Mutational series of a minibinder against a peptidase A2 domain-containing protein

The target is a peptidase A2 domain-containing protein from Verrucomicrobiota.

Target sequence: MIFRYDAKQRPMLPVSLCKQESSVNVEALVDSGADVNVLPWSIGIELGLVWNPNKATLRLAGVSAGAAAMPVLVEATIGSLRPVTLAFAWCESDAVPLVLGQTNFFMEFDICFFRSRLELSVVPKAGRT

Starting binder sequence: YLGIQVHFRANMTAEDREYYPWMRRIKARGGIPPSAAEMAIIEKYRKKNRKRWLRLVEEFERF

Co-folded model of the target and the binder:
């Protein structure tokens, strides 16, 4: 499936995030240079996630300094593709973008960037449905 | 070059205690990219941390 870069020429995807009975529609930055998926504070609140300080043992480097994060699992639907469970570092800050990164977004999808056309291709990996 | 990394603040290993200050020094160089030898260390450590991240997430979701 083909998606367009945004007005700022960034590789963005329309994503529906779902946890239990809550869902939100967001734009996510596809970043092969990110080790993990990143979830901003307010989006996790909209999903009804509960912050547990005992689980907030992570710090993100390379994006907004100093904010703590905790792992969460959220169901993600990219465009009209089948839903997938993604692991996010839910960050105690809104100064971070929503990011899709190496573990585990790029494990579930093959991505081709066509920078000259401002488009990207998103294809579920073979044997994953 | 240095992208988003996750750093662990609980159950730190001796390797973590060496890596995090070293990585901070590399970042303090600003726009000077890591050497090939430095990149090899960074990529080895990032691969290890991605596996550690996935294990941590699996443990959280068992309840």
């Amino acid at each position: 499936m083909i998606f367009r870069y945004d007005a700022k020429q960034r590789p963005m995807l329309p994503v529906s995030l779902c946890k239990q009975e809550s869902s939100v529609n967001v734009e996510a930055l596809v970043d092969s240079g990110a080790d993990v998926n990143v979830l901003p504070w307010s989006i996790g609140i909209e999903l009804g996630l509960v912050w547990n300080p005992n689980k907030a043992t992570l710090r993100l480097a390379g994006v907004s300094a100093g904010a703590a994060a905790m792992p969460v699992l959220v169901e993600a639907t990219i465009g009209s593709l089948r839903p997938v469970t993604l692991a996010f570092a839910w960050c105690e800050s809104d100064a971070v973008p929503l990011v899709l990164g190496q573990t585990n977004f790029f494990m579930e999808f093959d991505i081709c960037f066509f920078r000259s056309r401002l488009e990207l291709s998103v294809v579920p990996k073979a044997g994953r449905t | 070059y240095l992208g988003i990394q996750v750093h662990f603040r609980a159950n730190m290993t001796a390797e973590d205690r060496e890596y995090y200050p070293w990585m901070r020094r590399i970042k303090a160089r600003g726009g000077i990219p890591p050497s090939a030898a430095e990149m090899a260390i960074i990529e080895k450590y990032r691969k290890k941390n991605r596996k550690r991240w996935l294990r941590l997430v699996e443990e959280f979701e068992r309840f």

All structures and changes in binding described here are computed predictions, not laboratory measurements.

In terms of predicted binding, R50D/V57L is a step backward from the starting design, which remains the baseline. In the binder's second helix, the mutations reverse a charge and enlarge an aliphatic side chain. Neither design docks reliably, so contacts cannot explain the loss.

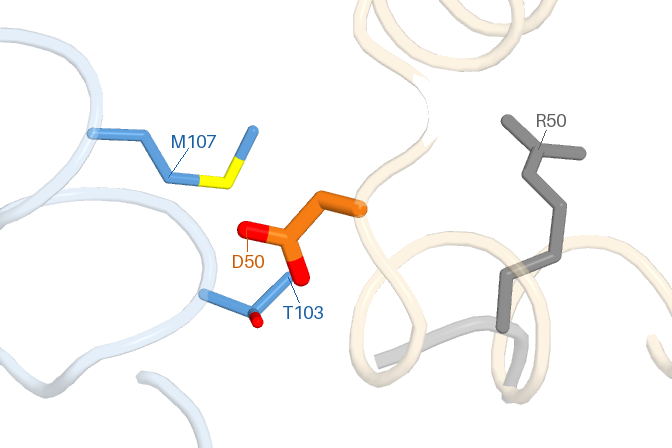
R50D near target T103 and M107, with the old binder laid onto the new pose (old side chain gray, new orange, target residues blue). Each close-up shows one of several predicted models, with close polar atoms joined by dashes; the text counts only contacts that most of the models share.

With R50L introduced, the modelled affinity falls, and the baseline stands. The binding mode is still uncertain, but this isolated change suggests that binder position 50 is better served by a long, positive side chain than by a hydrophobic one.

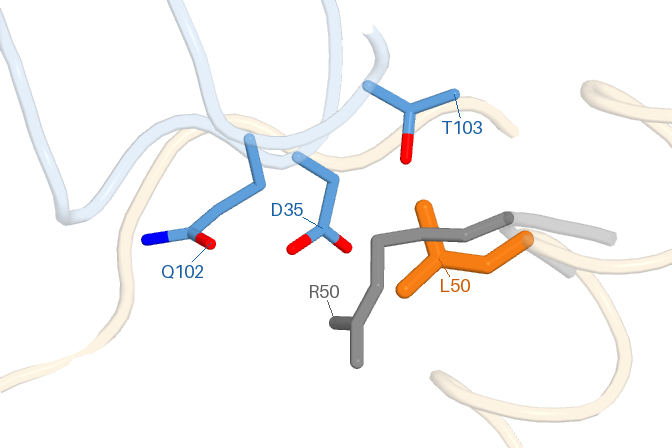
R50L with target D35, Q102 and T103.

The R9Q/F60V variant is predicted to bind about as well as the baseline and is not kept. The binder loses a loop charge and a second-helix aromatic ring, with no dependable placement from which to interpret either.

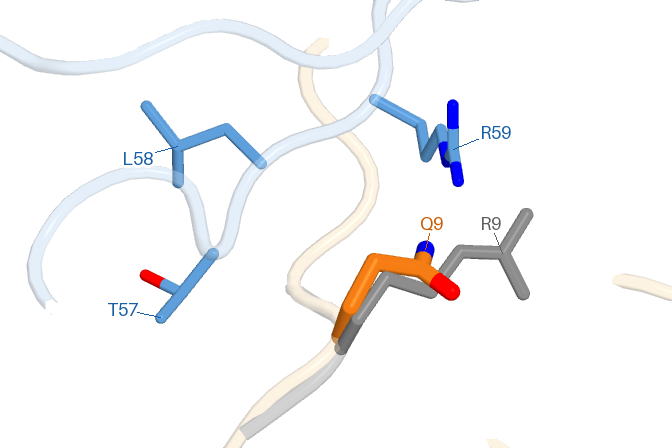
R9Q with target T57, L58 and R59.

Against the baseline, W53F is expected to win on binding and is carried forward. The binder now docks in a defined way, with F53 of its second helix against a largely hydrophobic patch of target V36, L58, P71, A87, F88, A89 and T103. A phenyl ring plausibly fits where the larger indole does not.

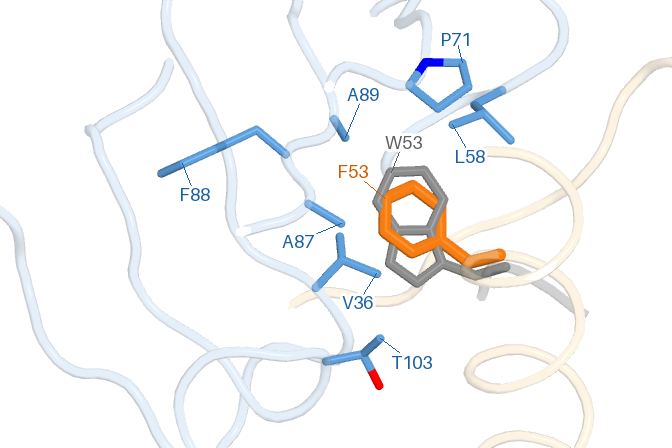
W53F with target V36, L58, P71, A87, F88, A89 and T103.

For I4N/R46Y, the prediction is greatly weakened binding, and the pair is discarded. In the baseline, binder loop residue I4 forms backbone hydrogen bonds with target G33 and D35 and rests against A34, V38, V63 and V99. Binder R46, in the second helix, forms a salt bridge with target D35 and a hydrogen bond to the G33 backbone. Without that hydrophobic side chain and that charge, the variant has no reliable placement.

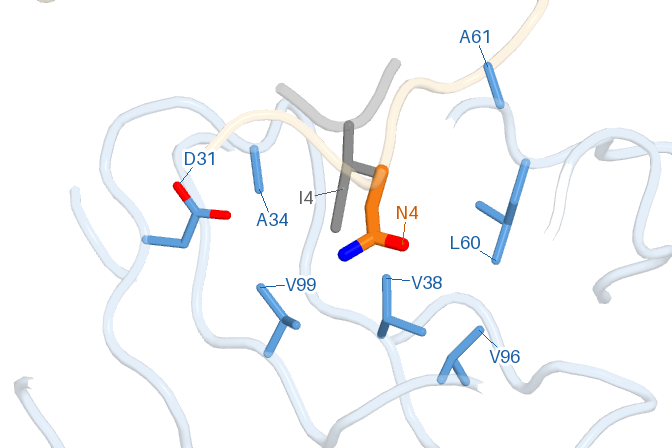
I4N with target A34, V38, L60 and V99.

The predicted effect of R46Y/F53L is much weaker binding, so the baseline is unchanged. Docking again becomes uncertain. Tyrosine cannot reproduce the salt bridge to target D35, and leucine may underfill the patch occupied by binder F53, but the two effects cannot be separated.

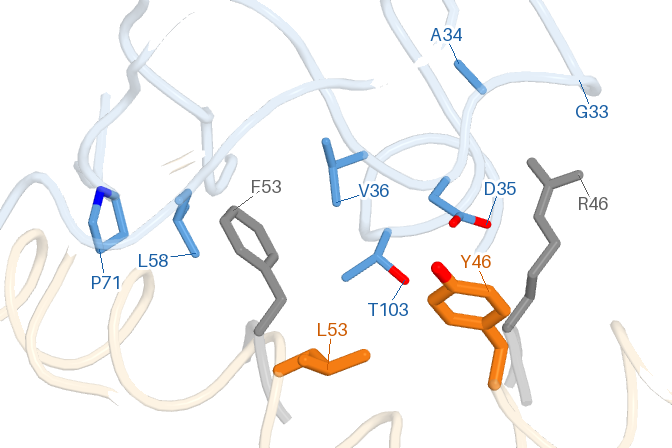
F53L and R46Y laid onto the earlier design's pose, with target G33, D35, V36, L58 and P71.

In computed binding, L2Y/R50H is a large step backward and is dropped. In the baseline, binder loop residue L2 only grazes target G33, whereas binder R50 forms a salt bridge with target D35 and lies against Q102 and T103. The variant cannot be placed with confidence, and the shorter, mostly neutral histidine is the likelier cause.

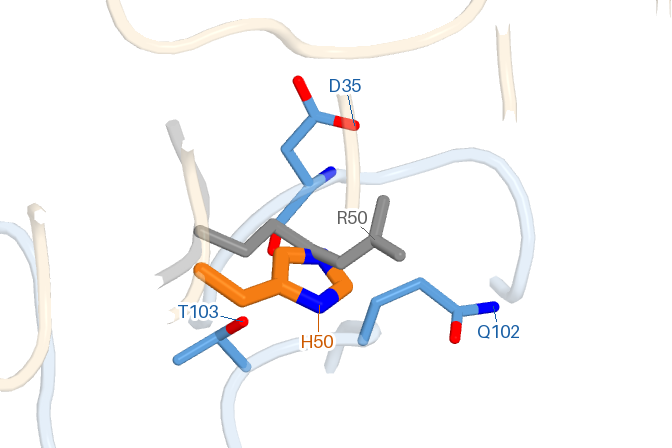
R50H with target D35, Q102 and T103.

With R9L/K27R introduced, predicted affinity rises, and both mutations join the baseline. Binder R9 sits close to the like charge of target R59; leucine keeps the backbone hydrogen bond to target T57 and packs along T57, L58 and R59. In the binder's first helix, R27 settles on target A61, where lysine only brushes A61 and G62. Reduced repulsion and closer packing may outweigh contacts lost elsewhere with target V99, M107 and L73, although neither mutation is tested alone.

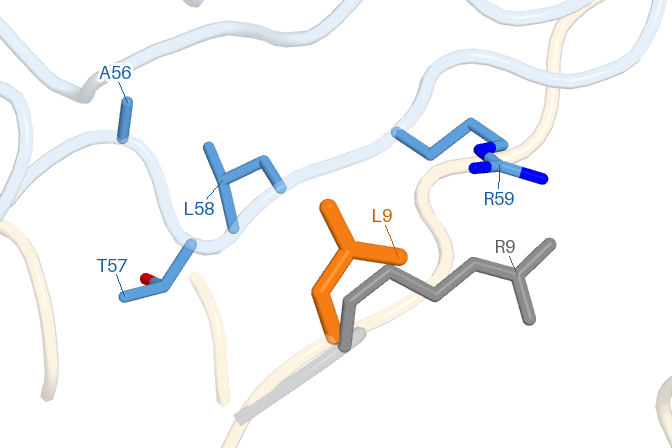
R9L with target A56, T57, L58 and R59.

The R27L/F60E variant is expected to leave the binder less able to bind and is set aside. Binder L27 makes only glancing contact with target A61 and G62, and binder V6 loses a backbone hydrogen bond to target D35. New contacts apparently do not compensate, although they include a salt bridge from binder E60 to target K55.

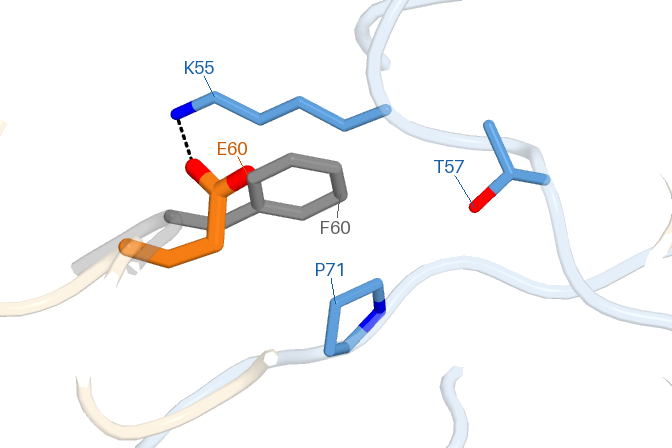
F60E with target K55, T57 and P71.

Against the baseline, F53S loses heavily on predicted binding and is rejected. A small, polar serine presumably cannot cover target V36, L58, P71, A87 and T103 as the ring does, and the defined binding mode disappears. This single mutation points to binder F53 as an anchor.

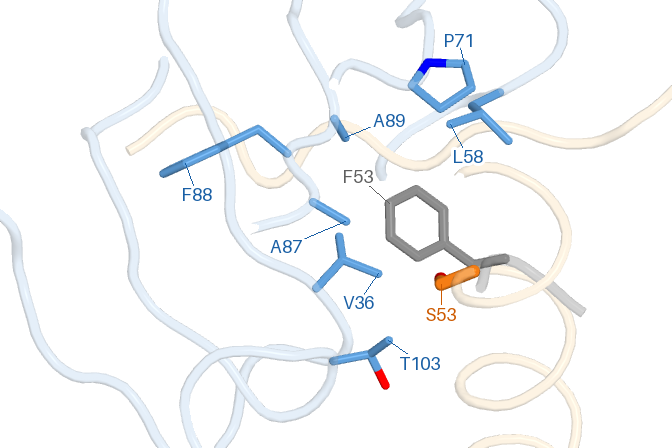
F53S laid onto the earlier design's pose, with target V36, L58, P71, A87 and T103.

For I4M/R46F, modelled binding is sharply weakened, and the baseline holds. The variant has no dependable pose. Methionine remains hydrophobic, though more flexible than isoleucine, while phenylalanine can make neither of the polar bonds from binder R46 to target G33 and D35, which may be the greater cost.

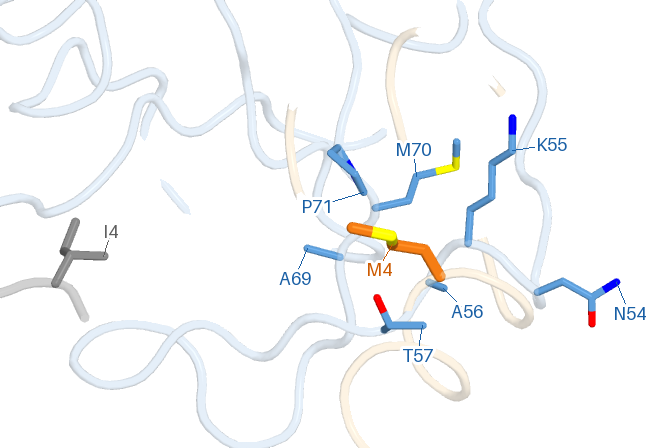
I4M laid onto the earlier design's pose, with target K55, T57, M70 and P71.

The expected effect of Y1N/H7E is stronger binding, and this variant becomes the baseline. Binder position 1 makes no persistent target contact with either residue. In the binder's strand, E7 keeps the backbone hydrogen bond to target R59 and the contact with A61, and now also packs against R59. Glutamate may suit this positive neighbor, although no salt bridge is seen and its contribution is not isolated. Binder L54 and L56 also gain contacts with target M107 and L58, respectively, while binder V6 loses its backbone bond to target D35.

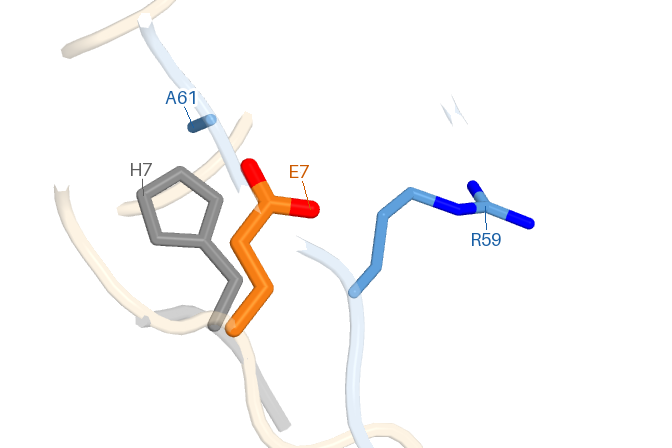
H7E with target R59 and A61.

In terms of predicted binding, L9F/F53Y falls far behind the baseline and is not kept. No reliable docking remains. The added hydroxyl may be poorly tolerated in the target's hydrophobic patch, or the larger binder F9 may crowd target T57, L58 and R59.

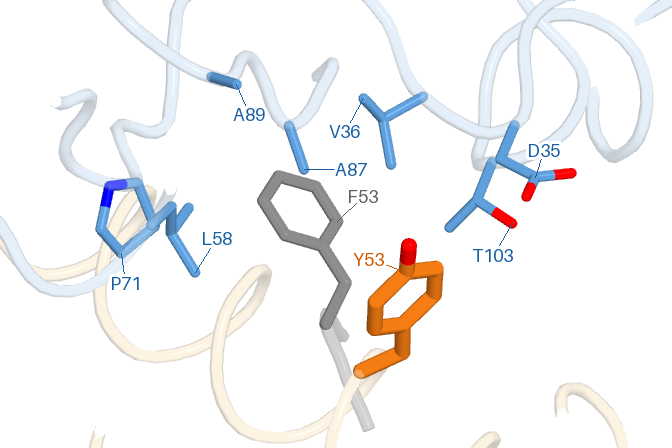
F53Y laid onto the earlier design's pose, with target V36, L58, P71, A87 and A89.

With I4N introduced alone, computed affinity falls, and isoleucine is retained. Asparagine adds hydrogen bonds to the backbone of target D35 and V36, but loses the backbone bond to G33 and the packing against V38 and V99. Polar bonds appear to be a poor exchange for hydrophobic contact here. The loss is milder than for I4N/R46Y, suggesting that R46Y adds to the damage there, although the baselines differ.

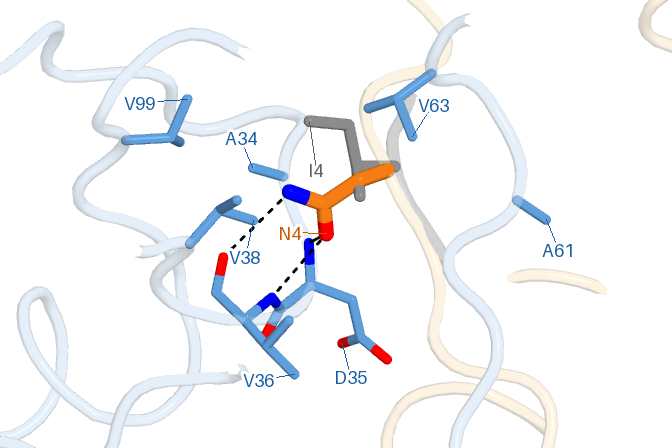
I4N with target A34, D35, V36, V38, V63 and V99.

The V6K/R27K variant is predicted to be far less able to bind and is discarded. In the baseline, binder strand residue V6 lies against target V36 and L58, while binder R27 only skims target A61 and G62. The variant's placement is uncertain, probably because K6 brings a charge to a nonpolar surface.

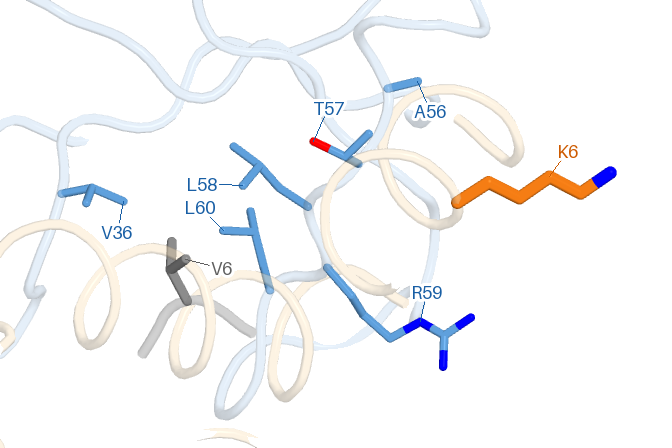
V6K laid onto the earlier design's pose, with target V36, L58 and L60.

Against the baseline, E7F/F8D is expected to lose on binding and is dropped. In the binder's strand, F7 keeps the backbone bond to target R59 but no longer packs against R59 or A61. Binder D8 still touches target L58 and adds a hydrogen bond to T57, yet binder L9 loses its packing against both. Looser side-chain contact along this stretch may outweigh gains elsewhere.

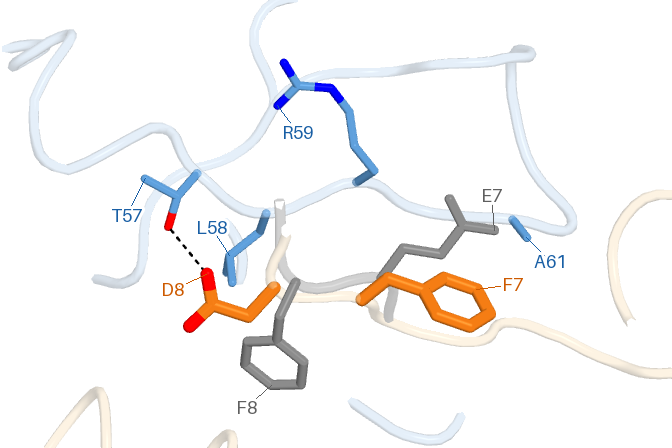
E7F and F8D with target T57, L58, R59 and A61.

For R46E/R50Y, the prediction is much weaker binding, and both arginines stay. Both salt bridges to target D35 vanish, as does the hydrogen bond to G33. Binder E46 puts a negative charge beside target D35, while binder Y50 lies against target T103 and M107. Together with the other losses at these positions, this suggests that the aspartate needs positive partners.

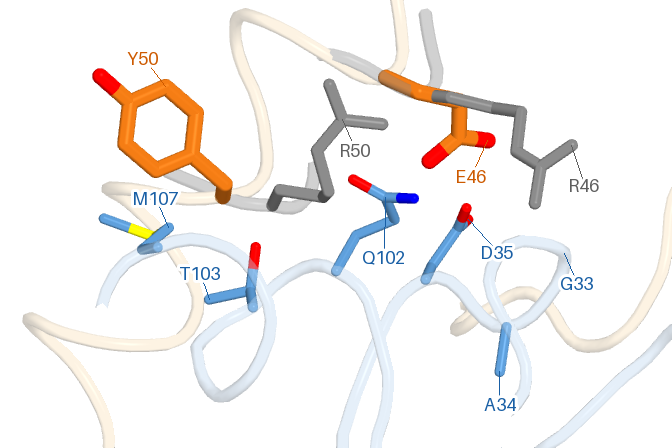
R50Y and R46E with target G33, D35, Q102, T103 and M107.

The predicted effect of L2F/F63Q is stronger binding, and both mutations are kept. Binder F2, like leucine, only grazes target G33, and the binder's terminal Q63 lightly touches target K55, where phenylalanine has no steady contact. Elsewhere, binder R27 regains packing against target A61, while binder L56 loses contact with target L58 and binder E61 loses a salt bridge to target K19. These shifts do not clearly explain the gain.

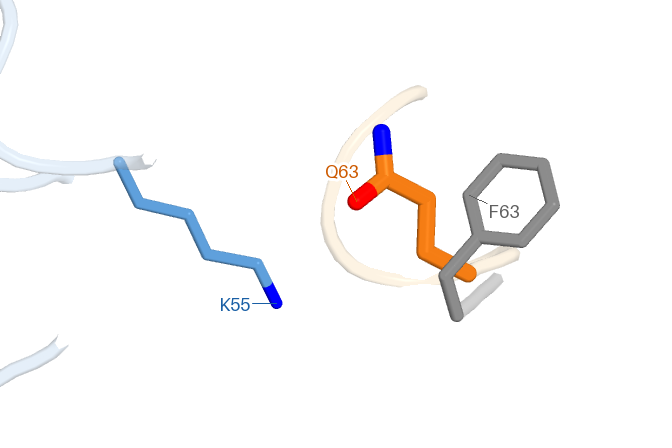
F63Q with target K55.

The best design overall carries Y1N/L2F/H7E/R9L/K27R/W53F/F63Q. It has a confidently modelled interface and is predicted to bind far better than the starting design.

Final binder sequence: NFGIQVEFLANMTAEDREYYPWMRRIRARGGIPPSAAEMAIIEKYRKKNRKRFLRLVEEFERQ

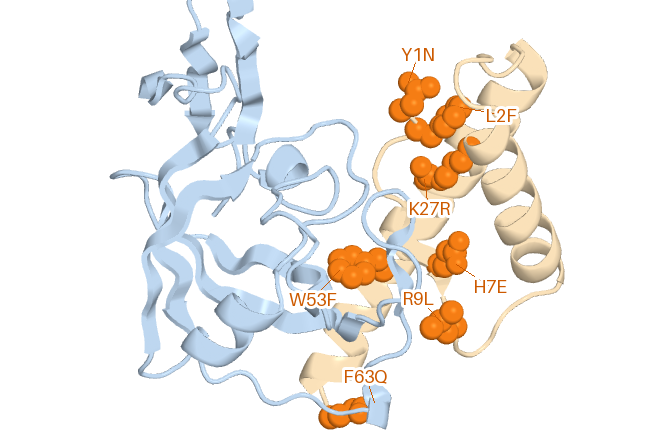
The final complex, with the target pale blue, the binder pale orange and side chains that differ from the start as orange spheres.

The predictions favor a binder that covers this target's hydrophobic patch, complements its D35 and pairs with its backbone. Phenylalanine at binder position 53 best suits the patch around target V36, L58, P71 and A87, with binder L54, L56, V57 and F60 extending the nonpolar contact. Arginines at binder positions 46 and 50 supply the salt bridges to target D35. Binder residues 4, 5, 7 and 9 form backbone hydrogen bonds with target G33, D35, A61, R59 and T57. Along this binder segment, the preferred side chains are hydrophobic at I4, V6, F8 and L9, with glutamate at position 7, although only position 4 is tested alone.

The predictions disfavor tryptophan or serine at binder position 53, and probably leucine and tyrosine as well. They also argue against asparagine at position 4 and, mostly from paired mutations, against replacing R46 or R50 or placing a charge at position 6, 8 or 9. An added hydrogen bond or salt bridge does not ensure better predicted binding when existing packing is lost along with it.